The nanobody in this study covered a patch of the RRM domain of human polyadenylate-binding protein 5 made up of two helices, a short strand and nearby loops. Aliphatic and aromatic side chains supplied much of that surface, with polar and positively charged residues among them.

Target sequence: GNIFIKNLDKSIDNRALFYLFSAFGNILSCKVVCDDNGSKGYAYVHFDSLAAANRAIWHMNGVRLNNRQVYVGRFKF

Starting nanobody: QVQLVESGGGMVQPGGSLRLSCAASGFTIRKLNMSWVRRAPGKGPEWVSTIYAFVNVTSYADSVKGRFTISRDNAKNTLYLQMNSLKPEDTALYYCTATGPRSPVRPGGDYQYWGQGTQVTVSS

The two are predicted to dock like this:
Amino acid sequence: GNIFIKNLDKSIDNRALFYLFSAFGNILSCKVVCDDNGSKGYAYVHFDSLAAANRAIWHMNGVRLNNRQVYVGRFKF
Amino acid sequence: QVQLVESGGGMVQPGGSLRLSCAASGFTIRKLNMSWVRRAPGKGPEWVSTIYAFVNVTSYADSVKGRFTISRDNAKNTLYLQMNSLKPEDTALYYCTATGPRSPVRPGGDYQYWGQGTQVTVSS
């Protein structure tokens, strides 16, 4: 199960993303999208199950993390 | 084994400040999602704030954003809530809670461990 996160505060790096979302299930891969100036505020998390992805969305979507309200949803092309 | 003991409540005038503490034992607070939940007279539990396990990421209910600050001291195994610009609506019994990251931290969620609470009264 793949999710994407947007409006993610720049202080949240790959390590923080991993710990924050690993609590919902096993993470196969995750990445905060960066450019030369740091985080672009987008991230992807790939869980090993749909259930883990759904828990992450339910728990985290719309939550204000470090003063920024995040969107967490299923990944779409 | 797990104990959460809140302190720092009391009476304060509107606009005042209080700092709540929650001393934890039987676990390391860094390893769990730590939250404050409050229960006002005649209302059900209302989630106030969370600091997330292992990271310095925090979240706040809209009703307290900008006025309350959650923090933890891992060396003292203690959770704090700094409450500024207090309003009569903030009058409630404040609970320190801990839960695993798979439990919802929103209103109606399951909080695994609860303290006994500390009373905050903001009198107009």

Every structure and binding outcome described here came from computation, not measurement. Residues are numbered sequentially along each chain, without an antibody numbering scheme, and all mutations were in the binder.

At the start, the binder's CDR2 placed Y52 against target L20 and L65, F54 against target Y19, V55 against target A16 and Y19, and V57 against target I12 and L65. The backbone of binder T58 hydrogen-bonded with target N66. In CDR3, R106 rested on target H59 and bonded to the target backbone at W58, H59 and N61. Binder R30 and K65 sat near like charges, target R15 and R64 respectively.

## Design 1: F54Y and G108R

The predicted effect of F54Y and G108R on binding was positive. Binder Y54 kept the phenylalanine's contact with target Y19, and its backbone gained a hydrogen bond to target R15. In CDR3, where glycine had made no lasting contact, R108 lay against target W58, whose broad ring suits arginine's long, flat-tipped side chain. Binder S59 also gained a hydrogen bond to the backbone of target R64. Either mutation may have helped, and both entered the running best.

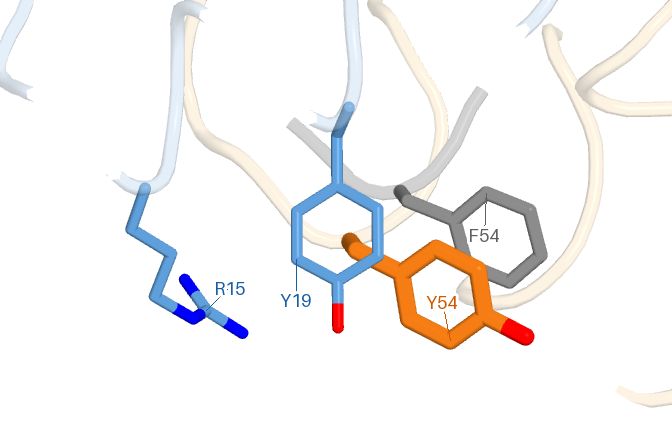
F54Y beside target R15 and Y19, with the old side chain in gray, the new one in orange and the target's residues in blue. These views use one predicted model apiece and draw its polar contacts as dashes; the text counts only contacts that most of the models share.

## Design 2: V57F

V57F made the binder far less sticky toward the target in the prediction. The CDR2 valine had nestled among target I12, L20 and L65, but with phenylalanine the nanobody could not be placed reliably. Both residues are hydrophobic, so the ring was probably too bulky for the space. Valine stayed.

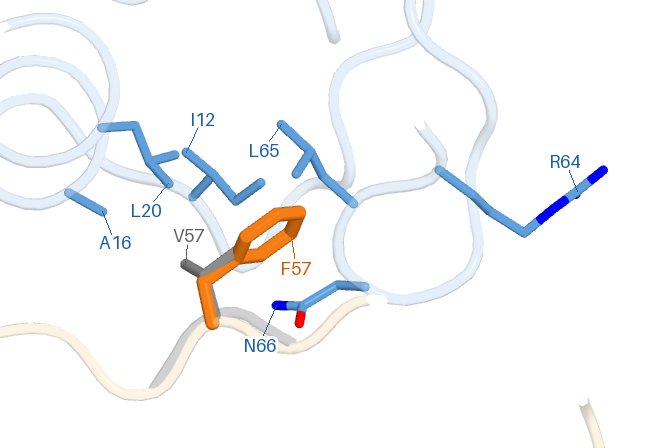
V57F laid onto the earlier design's pose, among target I12, L20 and L65.

## Design 3: Y54F, P104V and R108S

With Y54F, P104V and R108S, modelled binding dropped. Binder F54 kept the tyrosine's contacts with target R15 and Y19. In CDR3, V104 held on to target H59 but lost the proline's contact with target F24, and S108 no longer reached target W58. Those losses seemed the likelier cause, though no mutation was isolated. The running best stood.

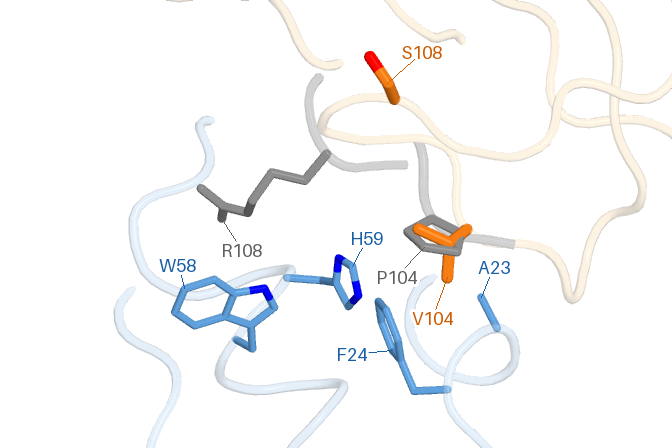
P104V and R108S with target F24, W58 and H59.

## Design 4: S59F

S59F had a strongly negative effect on predicted binding and was discarded. The binder's serine had hydrogen-bonded to the backbone of target R64, whereas the mutant yielded no trustworthy complex. Phenylalanine has no hydroxyl for that bond, and its ring may have crowded the target's strand.

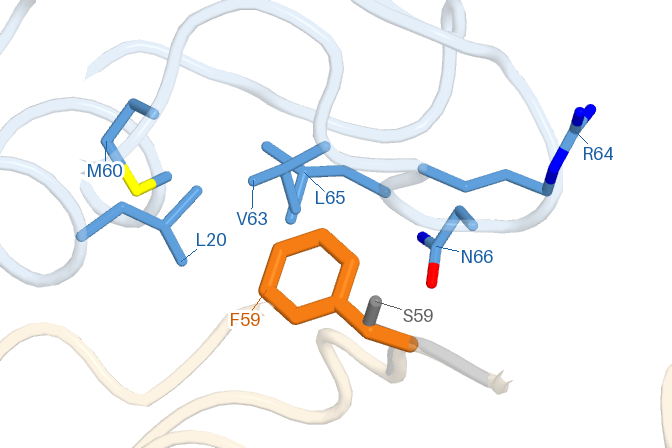
S59F superimposed on the earlier design's pose, near target V63, R64 and L65.

## Design 5: Y54D

Y54D left the binder less sticky, as modelled. Aspartate lost both the packing against target Y19 and the backbone hydrogen bond to target R15, and binder R108 came away from target W58. New contacts from binder N56 to target N66 and binder R102 to target S22 apparently did not compensate. A short, charged side chain was probably a poor cover for Y19, even with a positive arginine nearby. Tyrosine was retained.

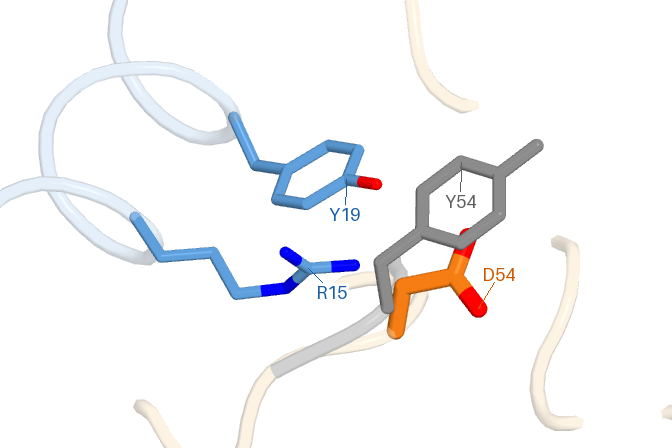
Y54D next to target R15 and Y19.

## Design 6: Y52S, R102Y and P104R

When Y52S, R102Y and P104R were tried, computed binding fell sharply. Binder Y52 had covered target L20 and L65, R102 had bonded to the backbone of target S22, and P104 had rested on target F24 and H59. The variant found no convincing placement. Replacing hydrophobic packing with polar side chains plausibly hurt, but the blame could not be divided. None was kept.

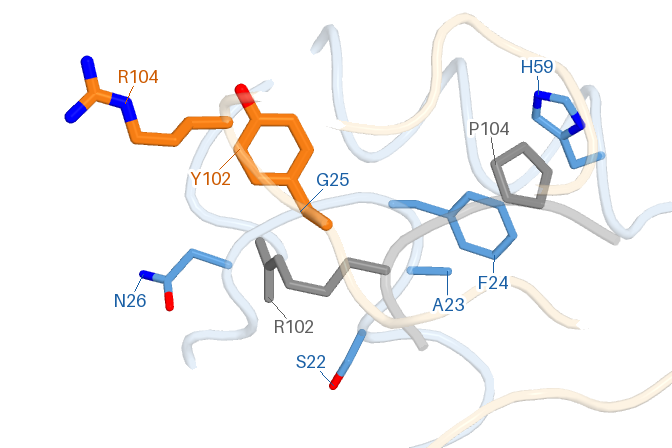
R102Y and P104R laid onto the earlier design's pose, with target S22, F24 and H59.

## Design 7: V57M

The effect of V57M on predicted binding was strongly negative. Valine's fit against target I12, L20 and L65 gave way to an uncertain binding arrangement. Methionine is flexible and oily, yet it fared much as phenylalanine had, suggesting that this spot needed a compact side chain. Valine remained.

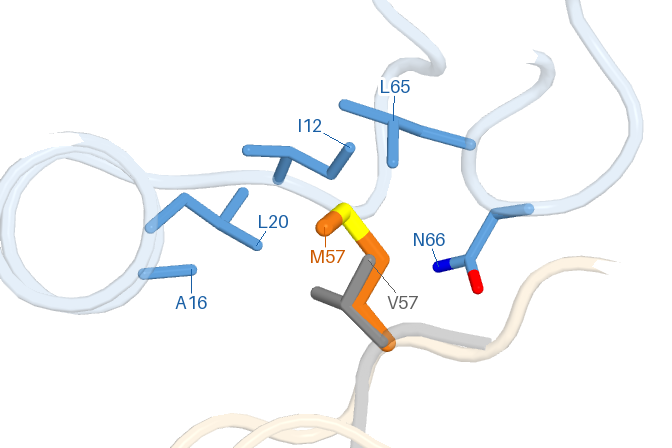
V57M overlaid on the earlier design's pose, among target I12, L20 and L65.

## Design 8: R106G

R106G rendered the binder stickier in the model. In the running best, this CDR3 arginine had leaned on target V63, while glycine made no persistent contact. The contacts did not explain the gain, although removing a large charged group may have let the loop settle more comfortably. The mutation joined the running best.

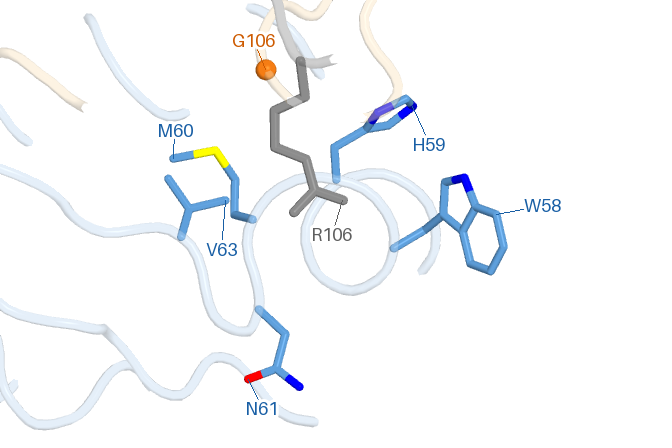
R106G near target W58, H59, N61 and V63.

## Design 9: V55I

With V55I, predicted binding held about steady. Isoleucine kept valine's contacts with target A16 and Y19, and its extra carbon extended the packing to target L20. Meanwhile, binder Y54 lost its backbone hydrogen bond to target R15. Gain and loss may have cancelled, and the running best kept valine.

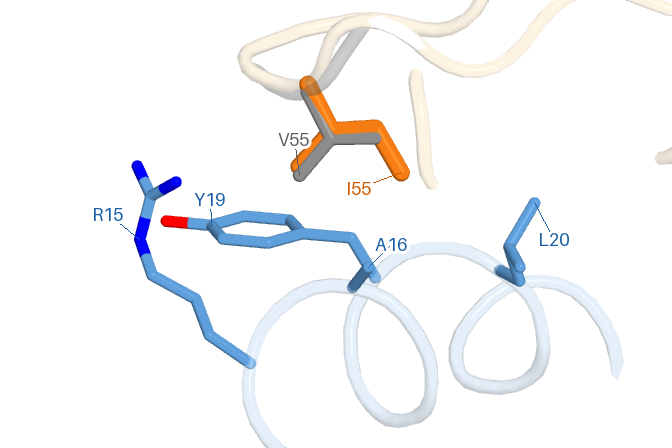
V55I with target R15, A16, Y19 and L20.

## Design 10: T58V

T58V was roughly neutral for computed binding and was not carried forward. Threonine and valine made the same hydrogen bonds with target N66. These came from the binder's backbone, which probably explains why a similarly shaped side chain without the hydroxyl served about as well.

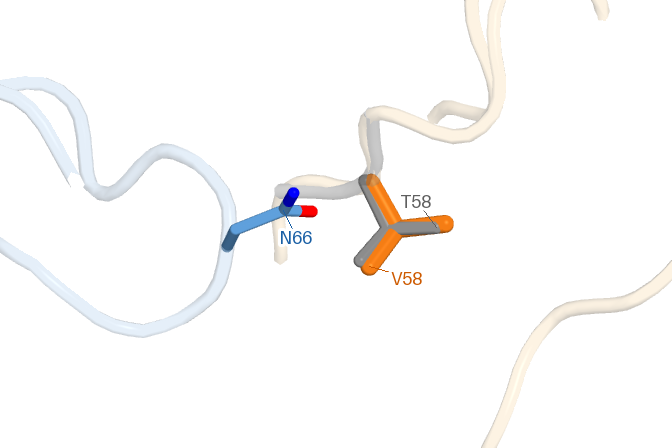
T58V beside target N66.

## Design 11: S103V

S103V was predicted to make the binder stickier, and this design became the running best. Serine and valine both only grazed target A23, but neighbouring binder P104 regained its contact with target F24. Valine's branching restricts backbone movement, so it may have helped indirectly by shaping CDR3.

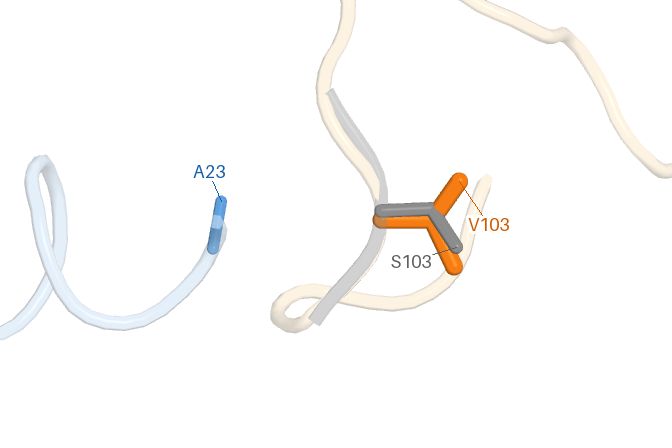
S103V beside target A23.

## Design 12: R102S

After R102S, binding dropped, according to the model. The arginine had brushed target S22, A23, G25 and N26, whereas serine skimmed only S22 and A23. Such light contacts offered little explanation, though arginine's reach or charge may have mattered at this edge of the site. R102 stayed.

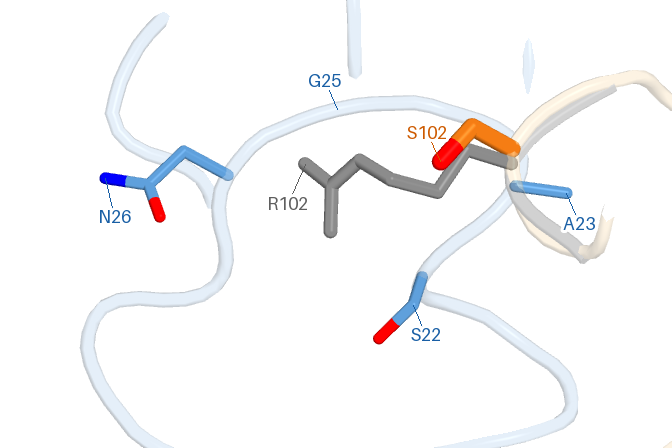
R102S with target S22, A23, G25 and N26.

## Design 13: Y52F and Y54V

Together, Y52F and Y54V had a negative effect on modelled binding. Binder F52 still lay against target L20 and L65. Binder V54 still met target Y19 but lacked the backbone hydrogen bond to target R15. As with Y54D, removing the ring at 54 may have been costly, although the missing hydroxyl at 52 could also have contributed. Neither was adopted.

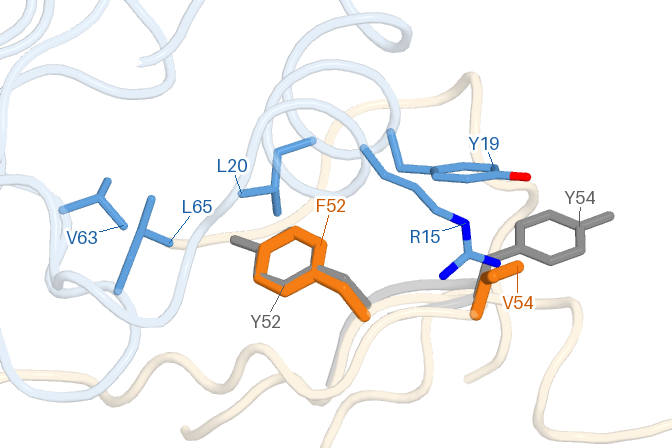
Y52F and Y54V with target R15, Y19, L20 and L65.

## Design 14: N33H, V55I and D110S

N33H, V55I and D110S increased the binder's predicted stickiness. In CDR1, H33 lightly touched target A23, where asparagine had made no stable contact. I55 again added target L20 to its packing, and binder P107 gained a contact with target V63. Neither residue at binder position 110 engaged the target consistently. V55I alone had been neutral in an earlier background, so the gain could not be assigned to it. All three entered the running best.

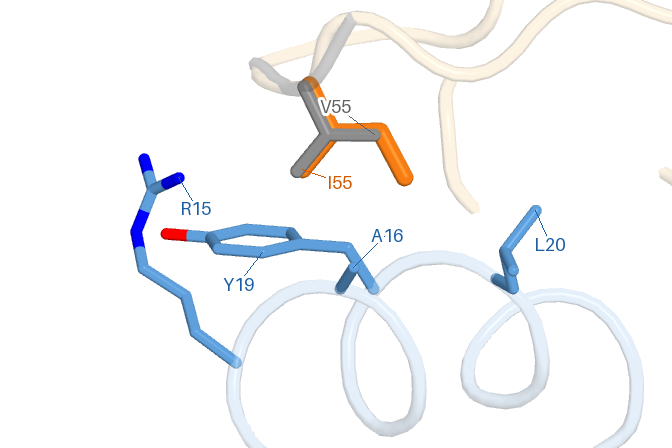
V55I against target A16, Y19 and L20.

## Design 15: I55G, R108G and S110D

With I55G, R108G and S110D, computed binding fell steeply, and no dependable complex emerged. Binder I55 had covered target A16, Y19 and L20, while R108 had both rested on target W58 and bonded to its backbone. Stripping away those side chains probably weakened both loops' hold, though restoring a charge at 110 may also have mattered. The running best was unchanged.

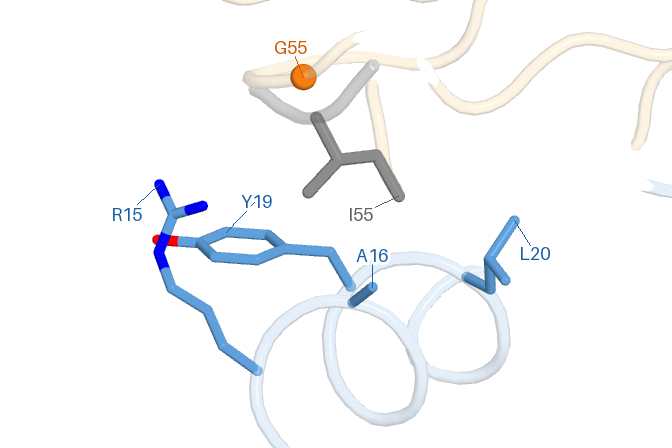
I55G laid onto the earlier design's pose, with target A16, Y19 and L20.

## Design 16: R108Y

R108Y had a large negative effect on predicted binding. Tyrosine still lay against target W58, but the hydrogen bond to that residue's backbone disappeared, as did the contact between binder P107 and target V63. Packing alone was apparently insufficient here. Arginine, which can cover a ring while donating a hydrogen bond to a nearby carbonyl, was retained.

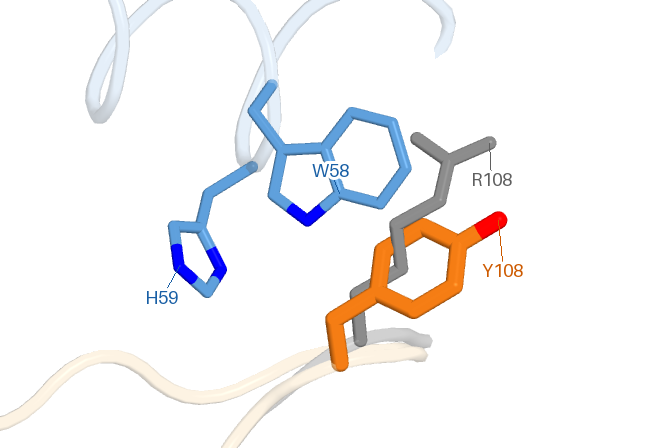
R108Y beside target W58 and H59.

## Design 17: I55V, V103S and R108G

I55V, V103S and R108G, all returns to starting residues, made the modelled binder far less sticky. I55 had reached target L20, V103 had grazed target A23 and R108 had held target W58. Without them, the nanobody's position was unresolved. Losing arginine was a plausible cause given R108Y, but the mutations were not separated, and all were dropped.

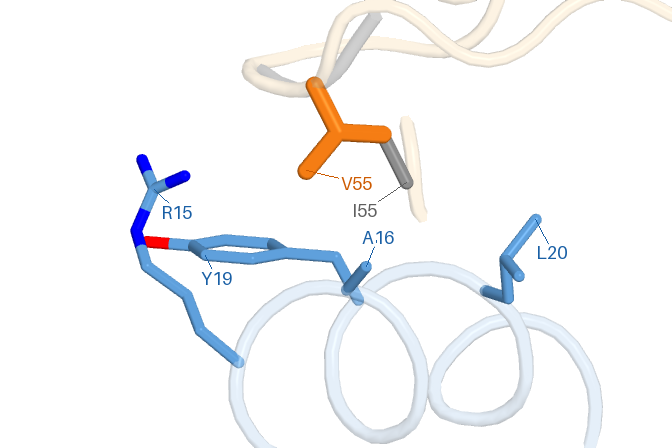
I55V superimposed on the earlier design's pose, with target A16, Y19 and L20.

## Design 18: P104V and R108Y

When P104V and R108Y were tried, predicted binding dropped a long way. Binder V104 kept proline's contacts with target F24 and H59 and added target A23. Y108 again touched target W58 without the hydrogen bond, and binder P107 left target V63. R108Y alone had caused a large loss, so valine's own effect was unclear, beyond failing to rescue it. Neither was kept.

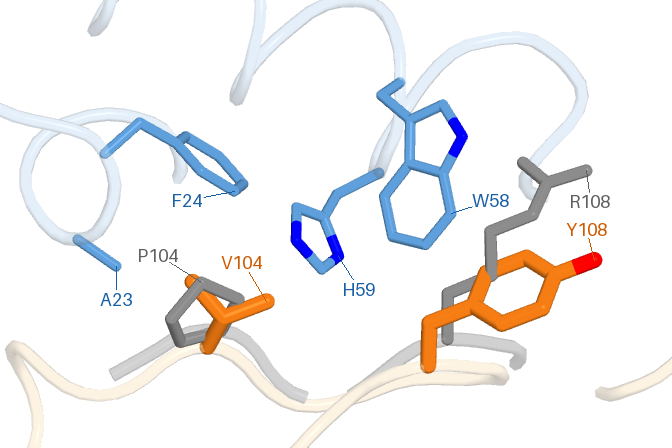
P104V and R108Y with target A23, F24, W58 and H59.

## Design 19: T58A and S59Q

The computed effect of T58A and S59Q on binding was strongly negative. Binder A58 preserved the backbone bonds with target N66, and Q59 pressed against target V63 and L65, which serine had only brushed. However, binder V57 lost contact with target N66, and binder P107 with target V63. As with S59F, a larger residue at 59 may have displaced its neighbours, though T58A could have shared the blame. Both were set aside.

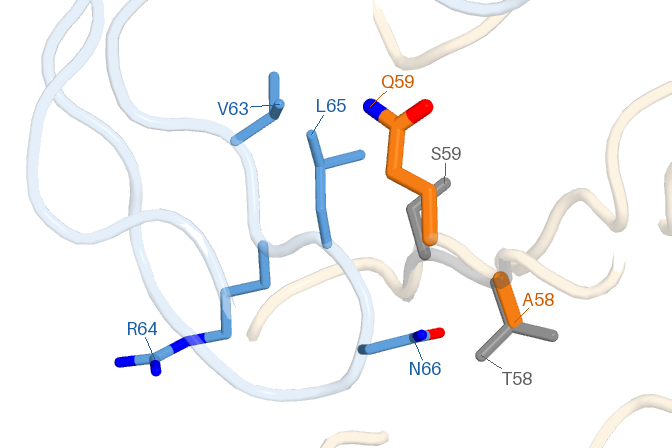
T58A and S59Q along target V63, R64, L65 and N66.

## The resulting nanobody

Design 14 was the best overall, with predicted binding far better than the start's and a confidently modelled interface. It carried N33H, F54Y, V55I, S103V, R106G, G108R and D110S.

Final sequence: QVQLVESGGGMVQPGGSLRLSCAASGFTIRKLHMSWVRRAPGKGPEWVSTIYAYINVTSYADSVKGRFTISRDNAKNTLYLQMNSLKPEDTALYYCTATGPRVPVGPRGSYQYWGQGTQVTVSS

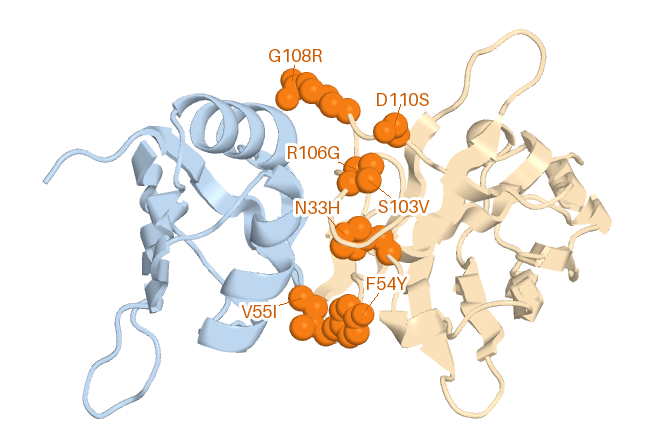
The whole final complex, with the target in pale blue, the binder in pale orange and the side chains that differ from the start as orange spheres.

## What the predictions favored

The predictions favored a closely fitted hydrophobic CDR2: tyrosine at 52 over target L20 and L65, an aromatic ring at 54 on target Y19, isoleucine or valine at 55, and compact valine at 57 among target I12, L20 and L65. Binder position 58 held target N66 through its backbone and accepted threonine or valine, while 59 did best as a small serine. In the framework, D62 formed a salt bridge with target R64, though its importance went untested.

In CDR3, they favored arginine at 108 to both cover and hydrogen-bond target W58, with P104 on target F24 and H59 and P107 on target V63. Binder R102, V103 and G106 were also preferred despite little direct contact. The changes to avoid, by these predictions, were added bulk at binder positions 57 and 59, loss of the ring at 54, and replacement of the arginine at 108, even by a residue that still packed against the tryptophan.